Interviewer: The target is a bacterial amino acid-binding protein: MYDIHVMLPDNPGSLGQFGLLMGRAGVSLEGGGMFTAGGAGHAHFLVENGARAAQAAEQAGLTVVAVREVLVRRLKQEVPGQLGAICSALGDASVNIIILYSDHANQLILVTDDIDKASTVTAEWQ

The starting binder is a nanobody, numbered sequentially along its chain: EVQLVESGGGLVQAGGSLRLSCVASGITLKDYLMAWYRQPPGNERDWVATIWGDMIKYADSVKGRFTVSRDNAKNTLYLQMNSLEPEDTATYYCWDFLNDIWGQGTLVTVSS

Predicted starting complex, target first:
Amino acid sequence: MYDIHVMLPDNPGSLGQFGLLMGRAGVSLEGGGMFTAGGAGHAHFLVENGARAAQAAEQAGLTVVAVREVLVRRLKQEVPGQLGAICSALGDASVNIIILYSDHANQLILVTDDIDKASTVTAEWQ
Amino acid sequence: EVQLVESGGGLVQAGGSLRLSCVASGITLKDYLMAWYRQPPGNERDWVATIWGDMIKYADSVKGRFTVSRDNAKNTLYLQMNSLEPEDTATYYCWDFLNDIWGQGTLVTVSS
């Protein structure tokens, strides 16, 4: 599983057109989101085939900032503070979180600067 | 019916300029993802530039020489090509992503 980071225009219909672009390429968006900052949309989406997602976006002339392998973890549902606990464990190990979101199955999706260390540190949330 | 018609191609000397037009009918070009492509003789189509709302992106080979613009009142997409080189010789196409529609193309020939 991969995170694709794409720049989208901050205009009506931009995310809809991106979704159609991915759908035409056979790429399912399994989670993520978009945040507006500085007049641009920063989109992060979970995909199975990061190379195909990036190829489709680049062929349409979009800016793909990165494609990164994700770490998948599972928090205990209905227990407050679980997100704080896993993120604190990563911080204590000096692992930086680049992006964090949930997928369609309520799994925690993490992109970090050191996936191997992140995997070891967070093993209890598998 | 959606239709795109390119025009403005021709023969130009190296270092010259041309402006291509893509007139759309059956759609309004506002905020649509639109692109320019080119097909050099005997080669596949290459991406040239994309305009999507206020976002504009160029292929590295044309950055600083080509400019995309849109006139919403005329429903027309433009490609201003400056400092043309023989390697820019191609048939140029506009593309409407939403409808997956291409124009018929306009030929640009750059002589040395």
């Amino acid at each position: 599983m991969y995170d694709i980071h794409v720049m989208l225009p901050d205009n009506p219909g931009s995310l809809g057109q991106f979704g159609l672009l991915m759908g035409r390429a056979g790429v399912s968006l399994e989670g993520g989101g978009m945040f507006t900052a500085g007049g641009a949309g920063h989109a992060h989406f979970l995909v199975e085939n990061g190379a195909r997602a990036a190829q489709a976006a680049e062929q349409a002339g979009l800016t793909v900032v990165a494609v990164r392998e994700v770490l998948v973890r599972r928090l205990k549902q209905e227990v407050p503070g679980q997100l704080g606990a896993i993120c604190s464990a990563l911080g204590d190990a000096s692992v930086n979180i680049i992006i964090l979101y949930s997928d369609h199955a309520n799994q925690l999706i993490l992109v970090t600067d050191d996936i191997d260390k992140a995997s070891t540190v967070t093993a209890e949330w598998q | 019916e959606v239709q795109l018609v390119e025009s403005g191609g021709g023969l130009v000397q190296a270092g010259g300029s041309l402006r291509l037009s893509c007139v759309a009918s059956g759609i309004t070009l506002k905020d649509y993802l639109m692109a320019w492509y080119r097909q050099p003789p005997g080669n596949e189509r290459d991406w040239v530039a994309t305009i999507w709302g206020d976002m504009i992106k160029y292929a590295d080979s044309v950055k600083g020489r080509f400019t995309v613009s849109r006139d919403n009142a005329k429903n027309t997409l433009y490609l201003q090509m400056n400092s043309l080189e023989p390697e820019d010789t191609a048939t140029y196409y506009c593309w409407d992503f939403l409808n997956d529609i291409w124009g018929q193309g306009t030929l640009v020939t750059v002589s040395s």

Where is the site?

Designer: It spans the target's helical residues from S14 to R24, along with Q59 and A60. Beside them lie strand residues M7, L8 and A40, and loop residues P9, N11, P12 and G61 to T63. Every structure and change in binding here is computed, not measured.

Interviewer: Should I expect F to W at position 97, in the binder's CDR3, to boost binding?

Designer: No, expect a decline. Neither the start nor this variant settles into a reliable pose, so contacts cannot say why.

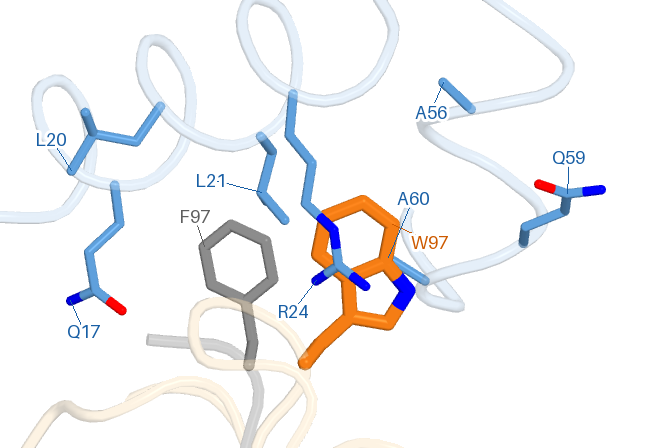
F to W at position 97 near target L21 and R24, with the old side chain gray, the new one orange and target residues blue. The close-ups each come from a single predicted structure, whose polar contacts are dashed; some don't hold up in repeat predictions, and the text doesn't count them.

Interviewer: Tell me what L to Y at position 33, in CDR1, does to affinity.

Designer: Lowers it, by prediction. The binder's placement is still uncertain, and the start remains the running best.

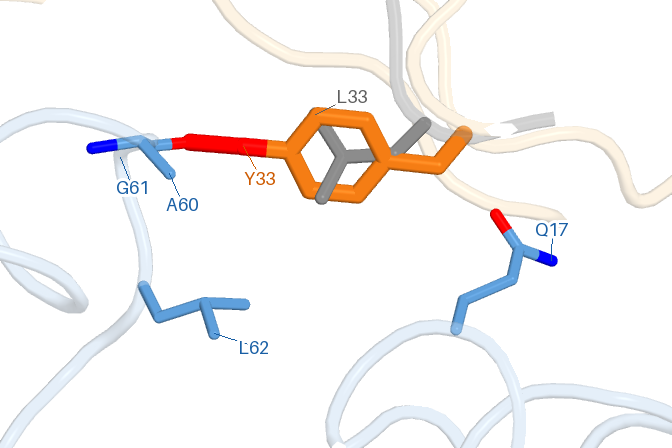
L to Y at position 33, with target Q17, A60 and L62.

Interviewer: Would F to L at position 97 bind better or worse than the running best?

Designer: Far better, in the model, so it carries forward. A credible pose emerges, with L97 resting against target A60 and its backbone hydrogen-bonding to target R24. Leucine may fit where aromatic rings are too bulky.

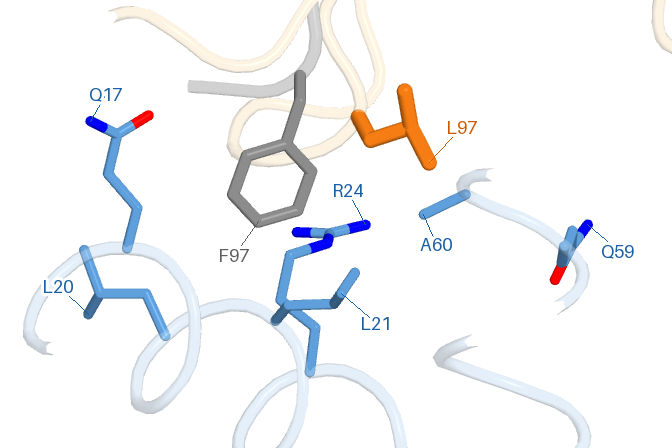
F to L at position 97, with target L21, R24 and A60.

Interviewer: Does binding survive D to A at position 54, in CDR2, intact?

Designer: Yes, predicted binding is about the same, and D54 stays. Its backbone hydrogen-bonds to target N11, whereas alanine only grazes that residue, so the bond seems dispensable.

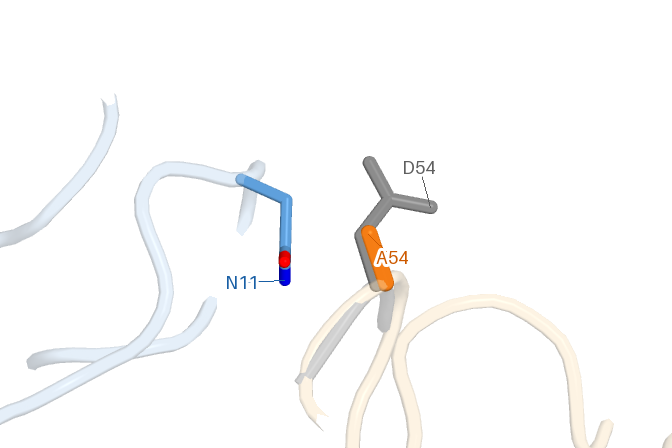
D to A at position 54, with target N11.

Interviewer: Is Y to L at position 32, in CDR1, predicted to strengthen or weaken binding?

Designer: Predicted to weaken it. Both side chains merely brush target Q17, but hydrogen bonds disappear elsewhere: from binder W52, D54 and K57 to target Q17, N11 and T63, respectively. The effect may be indirect.

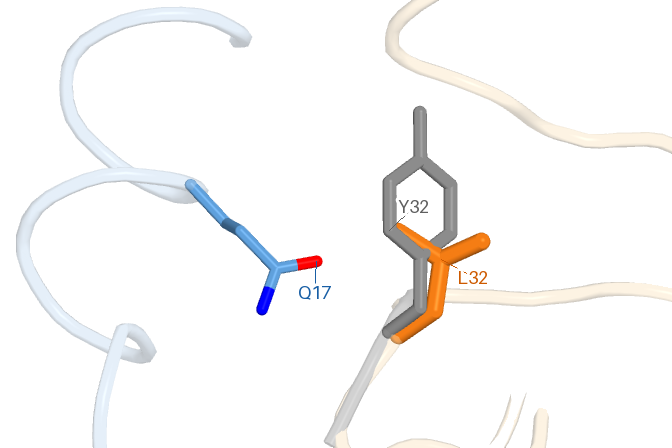
Y to L at position 32, with target Q17.

Interviewer: Should I expect D to N at position 31, together with Y to D at position 32, to boost binding?

Designer: Yes, a boost is likely, and this becomes the running best. Position 31 keeps its backbone bond to target Q17 but leaves N11, while D32 hardly reaches Q17. Binder L33 now meets target L62, and binder M55 meets M7 and L8. Meanwhile, binder W52 loses its Q17 bond and F18 contact, and D54 its N11 bond. This variant alone cannot separate the mutations.

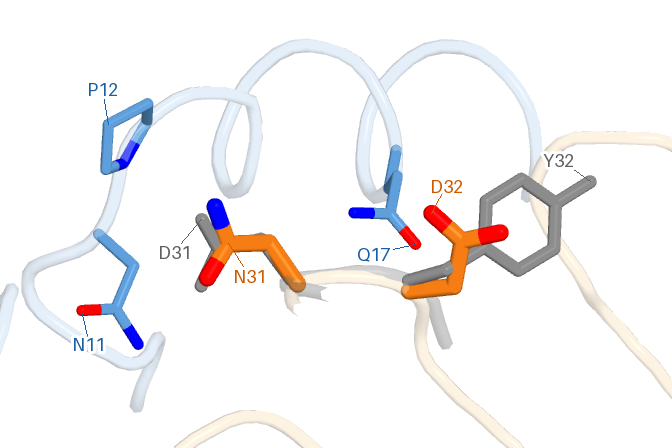
D to N at position 31 and Y to D at position 32, with target N11, P12 and Q17.

Interviewer: Tell me what N back to D at position 31 does to affinity.

Designer: Leaves it about unchanged in the prediction, so N31 stays. Aspartate regains contact with target N11 and keeps the backbone bond to Q17. That points to D32 as the source of the previous gain.

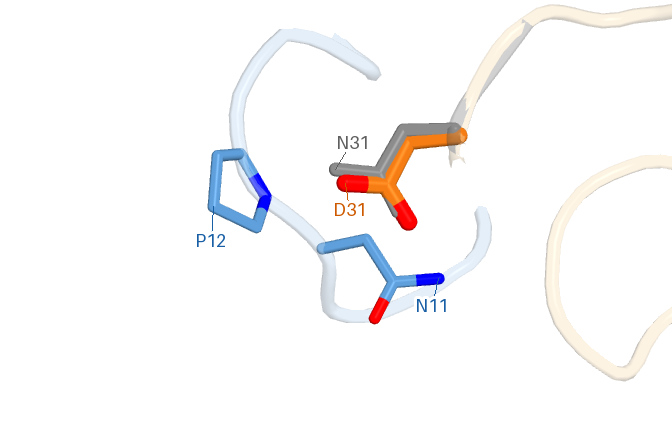
N to D at position 31, with target N11 and P12.

Interviewer: Would W to V at position 52, in CDR2, bind better or worse than the running best?

Designer: Far worse, as modelled. Tryptophan spreads across target L8, P9, S14, Q17 and L62, while valine reaches only P9. Binder L98 also loses contact with Q17. The broad ring apparently anchors this largely nonpolar patch.

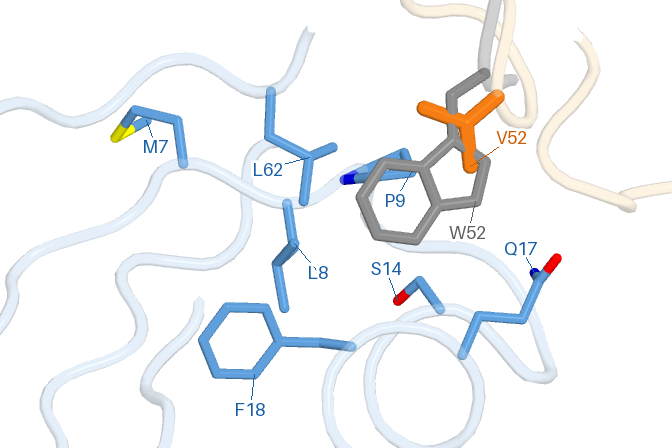
W to V at position 52, with target L8, P9, S14, Q17 and L62.

Interviewer: Does binding survive D to E at position 32 intact?

Designer: No, it is predicted to weaken sharply. Either acid just skims target Q17. Binder N31 gains contact with N11 and L98 loses Q17, which hardly explains so large a drop. Since charge is unchanged, aspartate's shorter reach may matter, perhaps for the loop's shape.

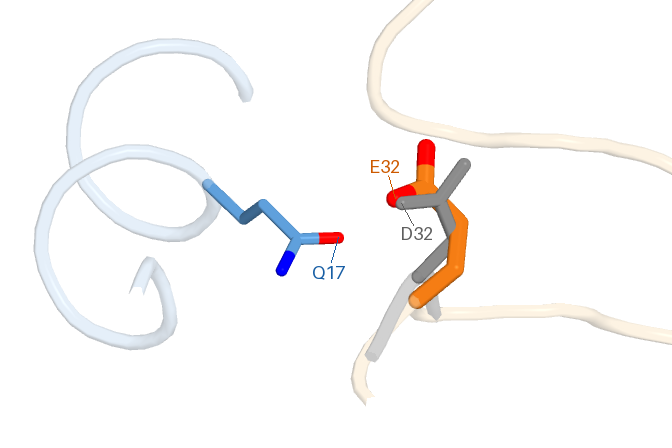
D to E at position 32, with target Q17.

Interviewer: Is L to T at position 97, with L to I at position 98, predicted to strengthen or weaken binding?

Designer: Predicted to weaken it. In the running best, L97 lies against target Q17 and L21; threonine trades those for A60, keeping the backbone bond to R24. I98 keeps Q17 and adds L20, but loses its own backbone bond to R24.

Elsewhere, binder W52 and K57 gain hydrogen bonds to Q17 and T63, and D100 forms a salt bridge with R24. Binder T50 loses contact with G61, and M55 with M7 and L8. Lost packing may outweigh the polar gains, but neither mutation can be singled out.

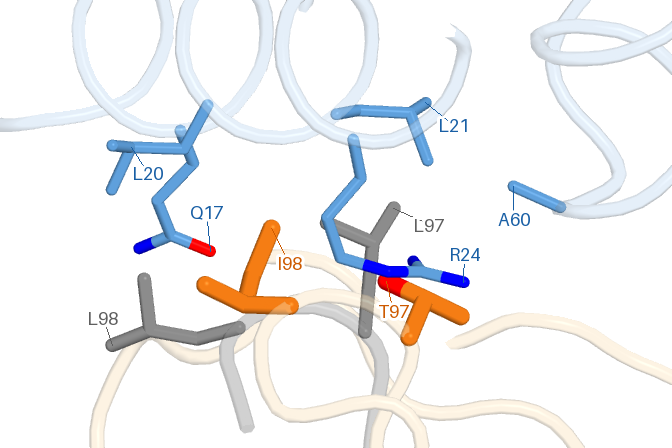
L to T at position 97 and L to I at position 98, with the old binder laid onto the new pose near target Q17, L20, L21 and R24.

Interviewer: Should I expect T to I at position 50, in CDR2, to boost binding?

Designer: No, expect a steep decline. Threonine hydrogen-bonds to the backbone of target A60 and sits against G61. With isoleucine, which is larger and has no hydroxyl, no dependable pose remains.

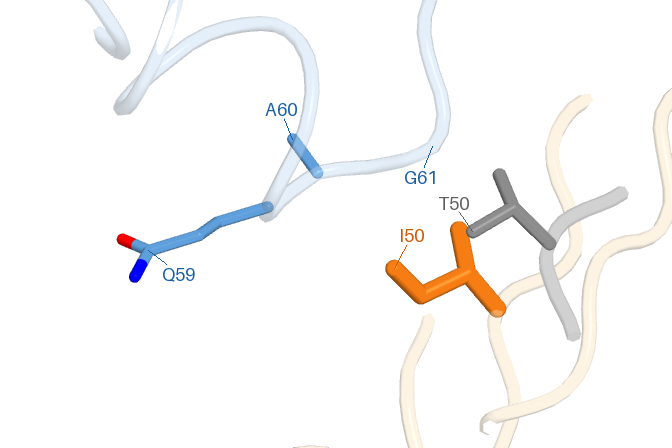
T to I at position 50, with target Q59, A60 and G61.

Interviewer: Tell me what L to P at position 98, in CDR3, does to affinity.

Designer: Raises it, by prediction, giving a new running best. Proline keeps leucine's contact with target Q17 and the backbone bond to R24, and binder W52 regains its hydrogen bond to Q17. Proline's ring restricts the backbone, which may hold CDR3 in a suitable shape.

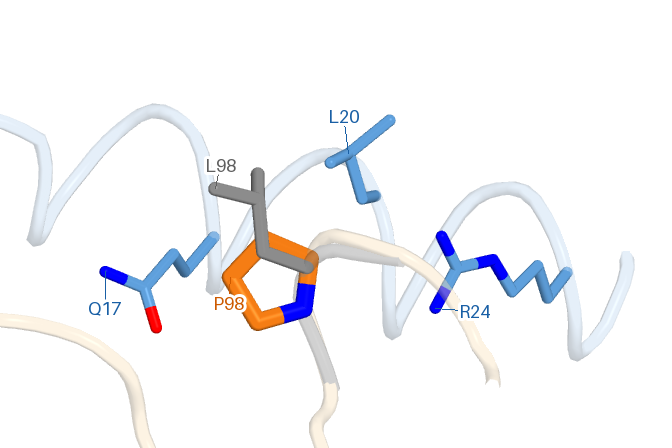
L to P at position 98, with target Q17, L20 and R24.

Interviewer: Would M to F at position 55, in CDR2, bind better or worse than the running best?

Designer: Neither; it is modelled as about the same, so M55 stays. Both cover target M7, L8 and P9, and phenylalanine also reaches A40. Either hydrophobic side chain seems sufficient.

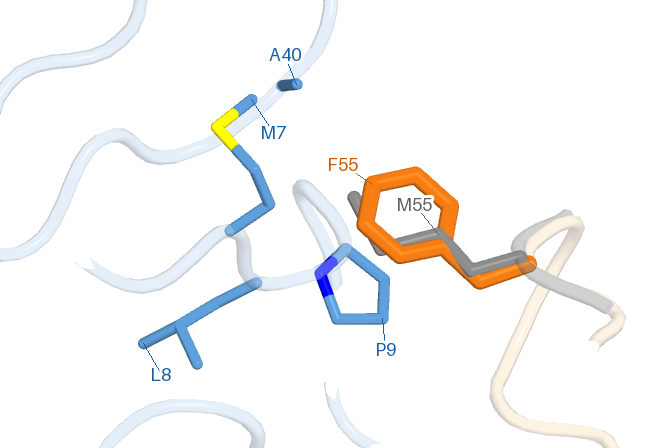
M to F at position 55, with target M7, L8, P9 and A40.

Interviewer: Does binding survive N to D at position 31, plus K to N at position 57 in CDR2, intact?

Designer: Yes, essentially intact in the prediction, and the running best stands. D31 keeps the backbone bond to target Q17. K57 bonds to the backbone of target L62, whereas asparagine bonds to T63 and the backbone of G61. One polar arrangement seems to substitute for another.

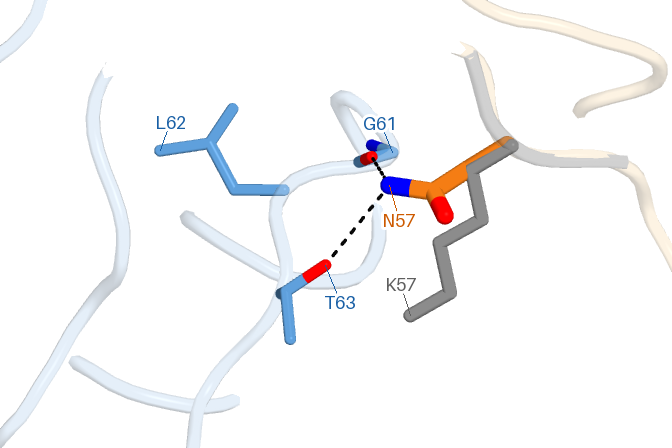
K to N at position 57, with target G61, L62 and T63.

Interviewer: Is L to F at position 33 predicted to strengthen or weaken binding?

Designer: Predicted to weaken it greatly. The backbone bond to target Q17 persists, but the side chain shifts from L62 to A60. Binder W95 loses A60 and K57 loses its L62 bond, although binder N31, W47 and K57 pick up contacts with N11, A60 and G61, respectively. Tyrosine also fared worse here, suggesting that rings crowd this spot.

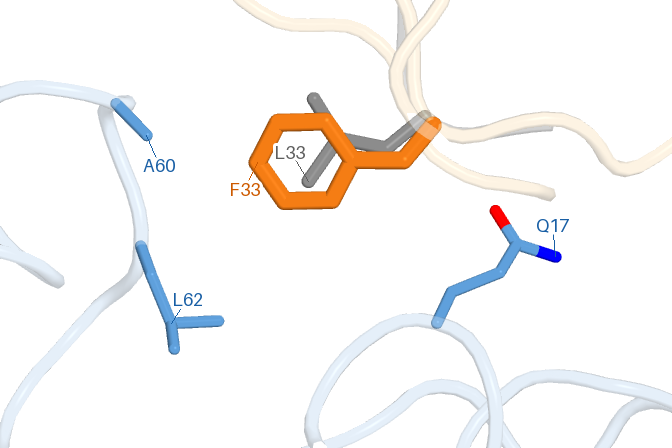
L to F at position 33, with target Q17, A60 and L62.

Interviewer: Should I expect T to A at position 50 to boost binding?

Designer: No, expect a decline. Alanine still touches target G61 but cannot make the hydrogen bond to the A60 backbone. Taken with isoleucine's larger drop, this suggests both the hydroxyl and a compact size matter.

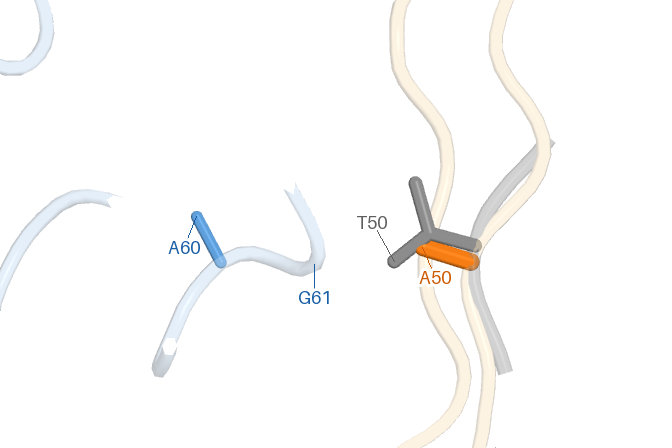
T to A at position 50, with target A60 and G61.

Interviewer: Which design is best overall?

Designer: The one carrying D to N at position 31, Y to D at position 32, F to L at position 97 and L to P at position 98. It has a confidently modelled interface and is predicted to bind far better than the start: EVQLVESGGGLVQAGGSLRLSCVASGITLKNDLMAWYRQPPGNERDWVATIWGDMIKYADSVKGRFTVSRDNAKNTLYLQMNSLEPEDTATYYCWDLPNDIWGQGTLVTVSS

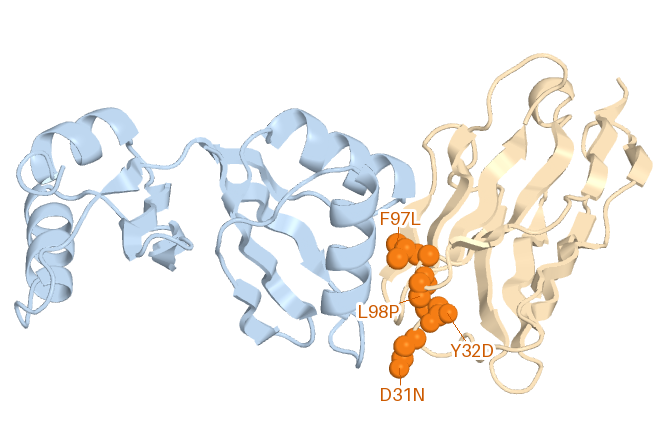
The final complex, with the target pale blue, the binder pale orange and side chains that differ from the start as orange spheres.

Interviewer: What does this target want from a binder?

Designer: The predictions favor a broad tryptophan at binder position 52, over target L8, P9 and L62, and a small hydroxyl side chain at 50, facing the A60 backbone. They favor leucine at 33 against target L62, leucine at 97 against Q17 and L21, and proline at 98, with the CDR3 backbone bonding to R24. Aspartate is preferred at 32 despite little direct contact.

Binder Y37, W47, W95 and D100 also meet the target, but are untested. Positions 31, 54, 55 and 57 tolerate the substitutions tried. The predictions argue against aromatic rings at 33 or 97, valine at 52, leucine or glutamate at 32, and removing the hydroxyl at 50.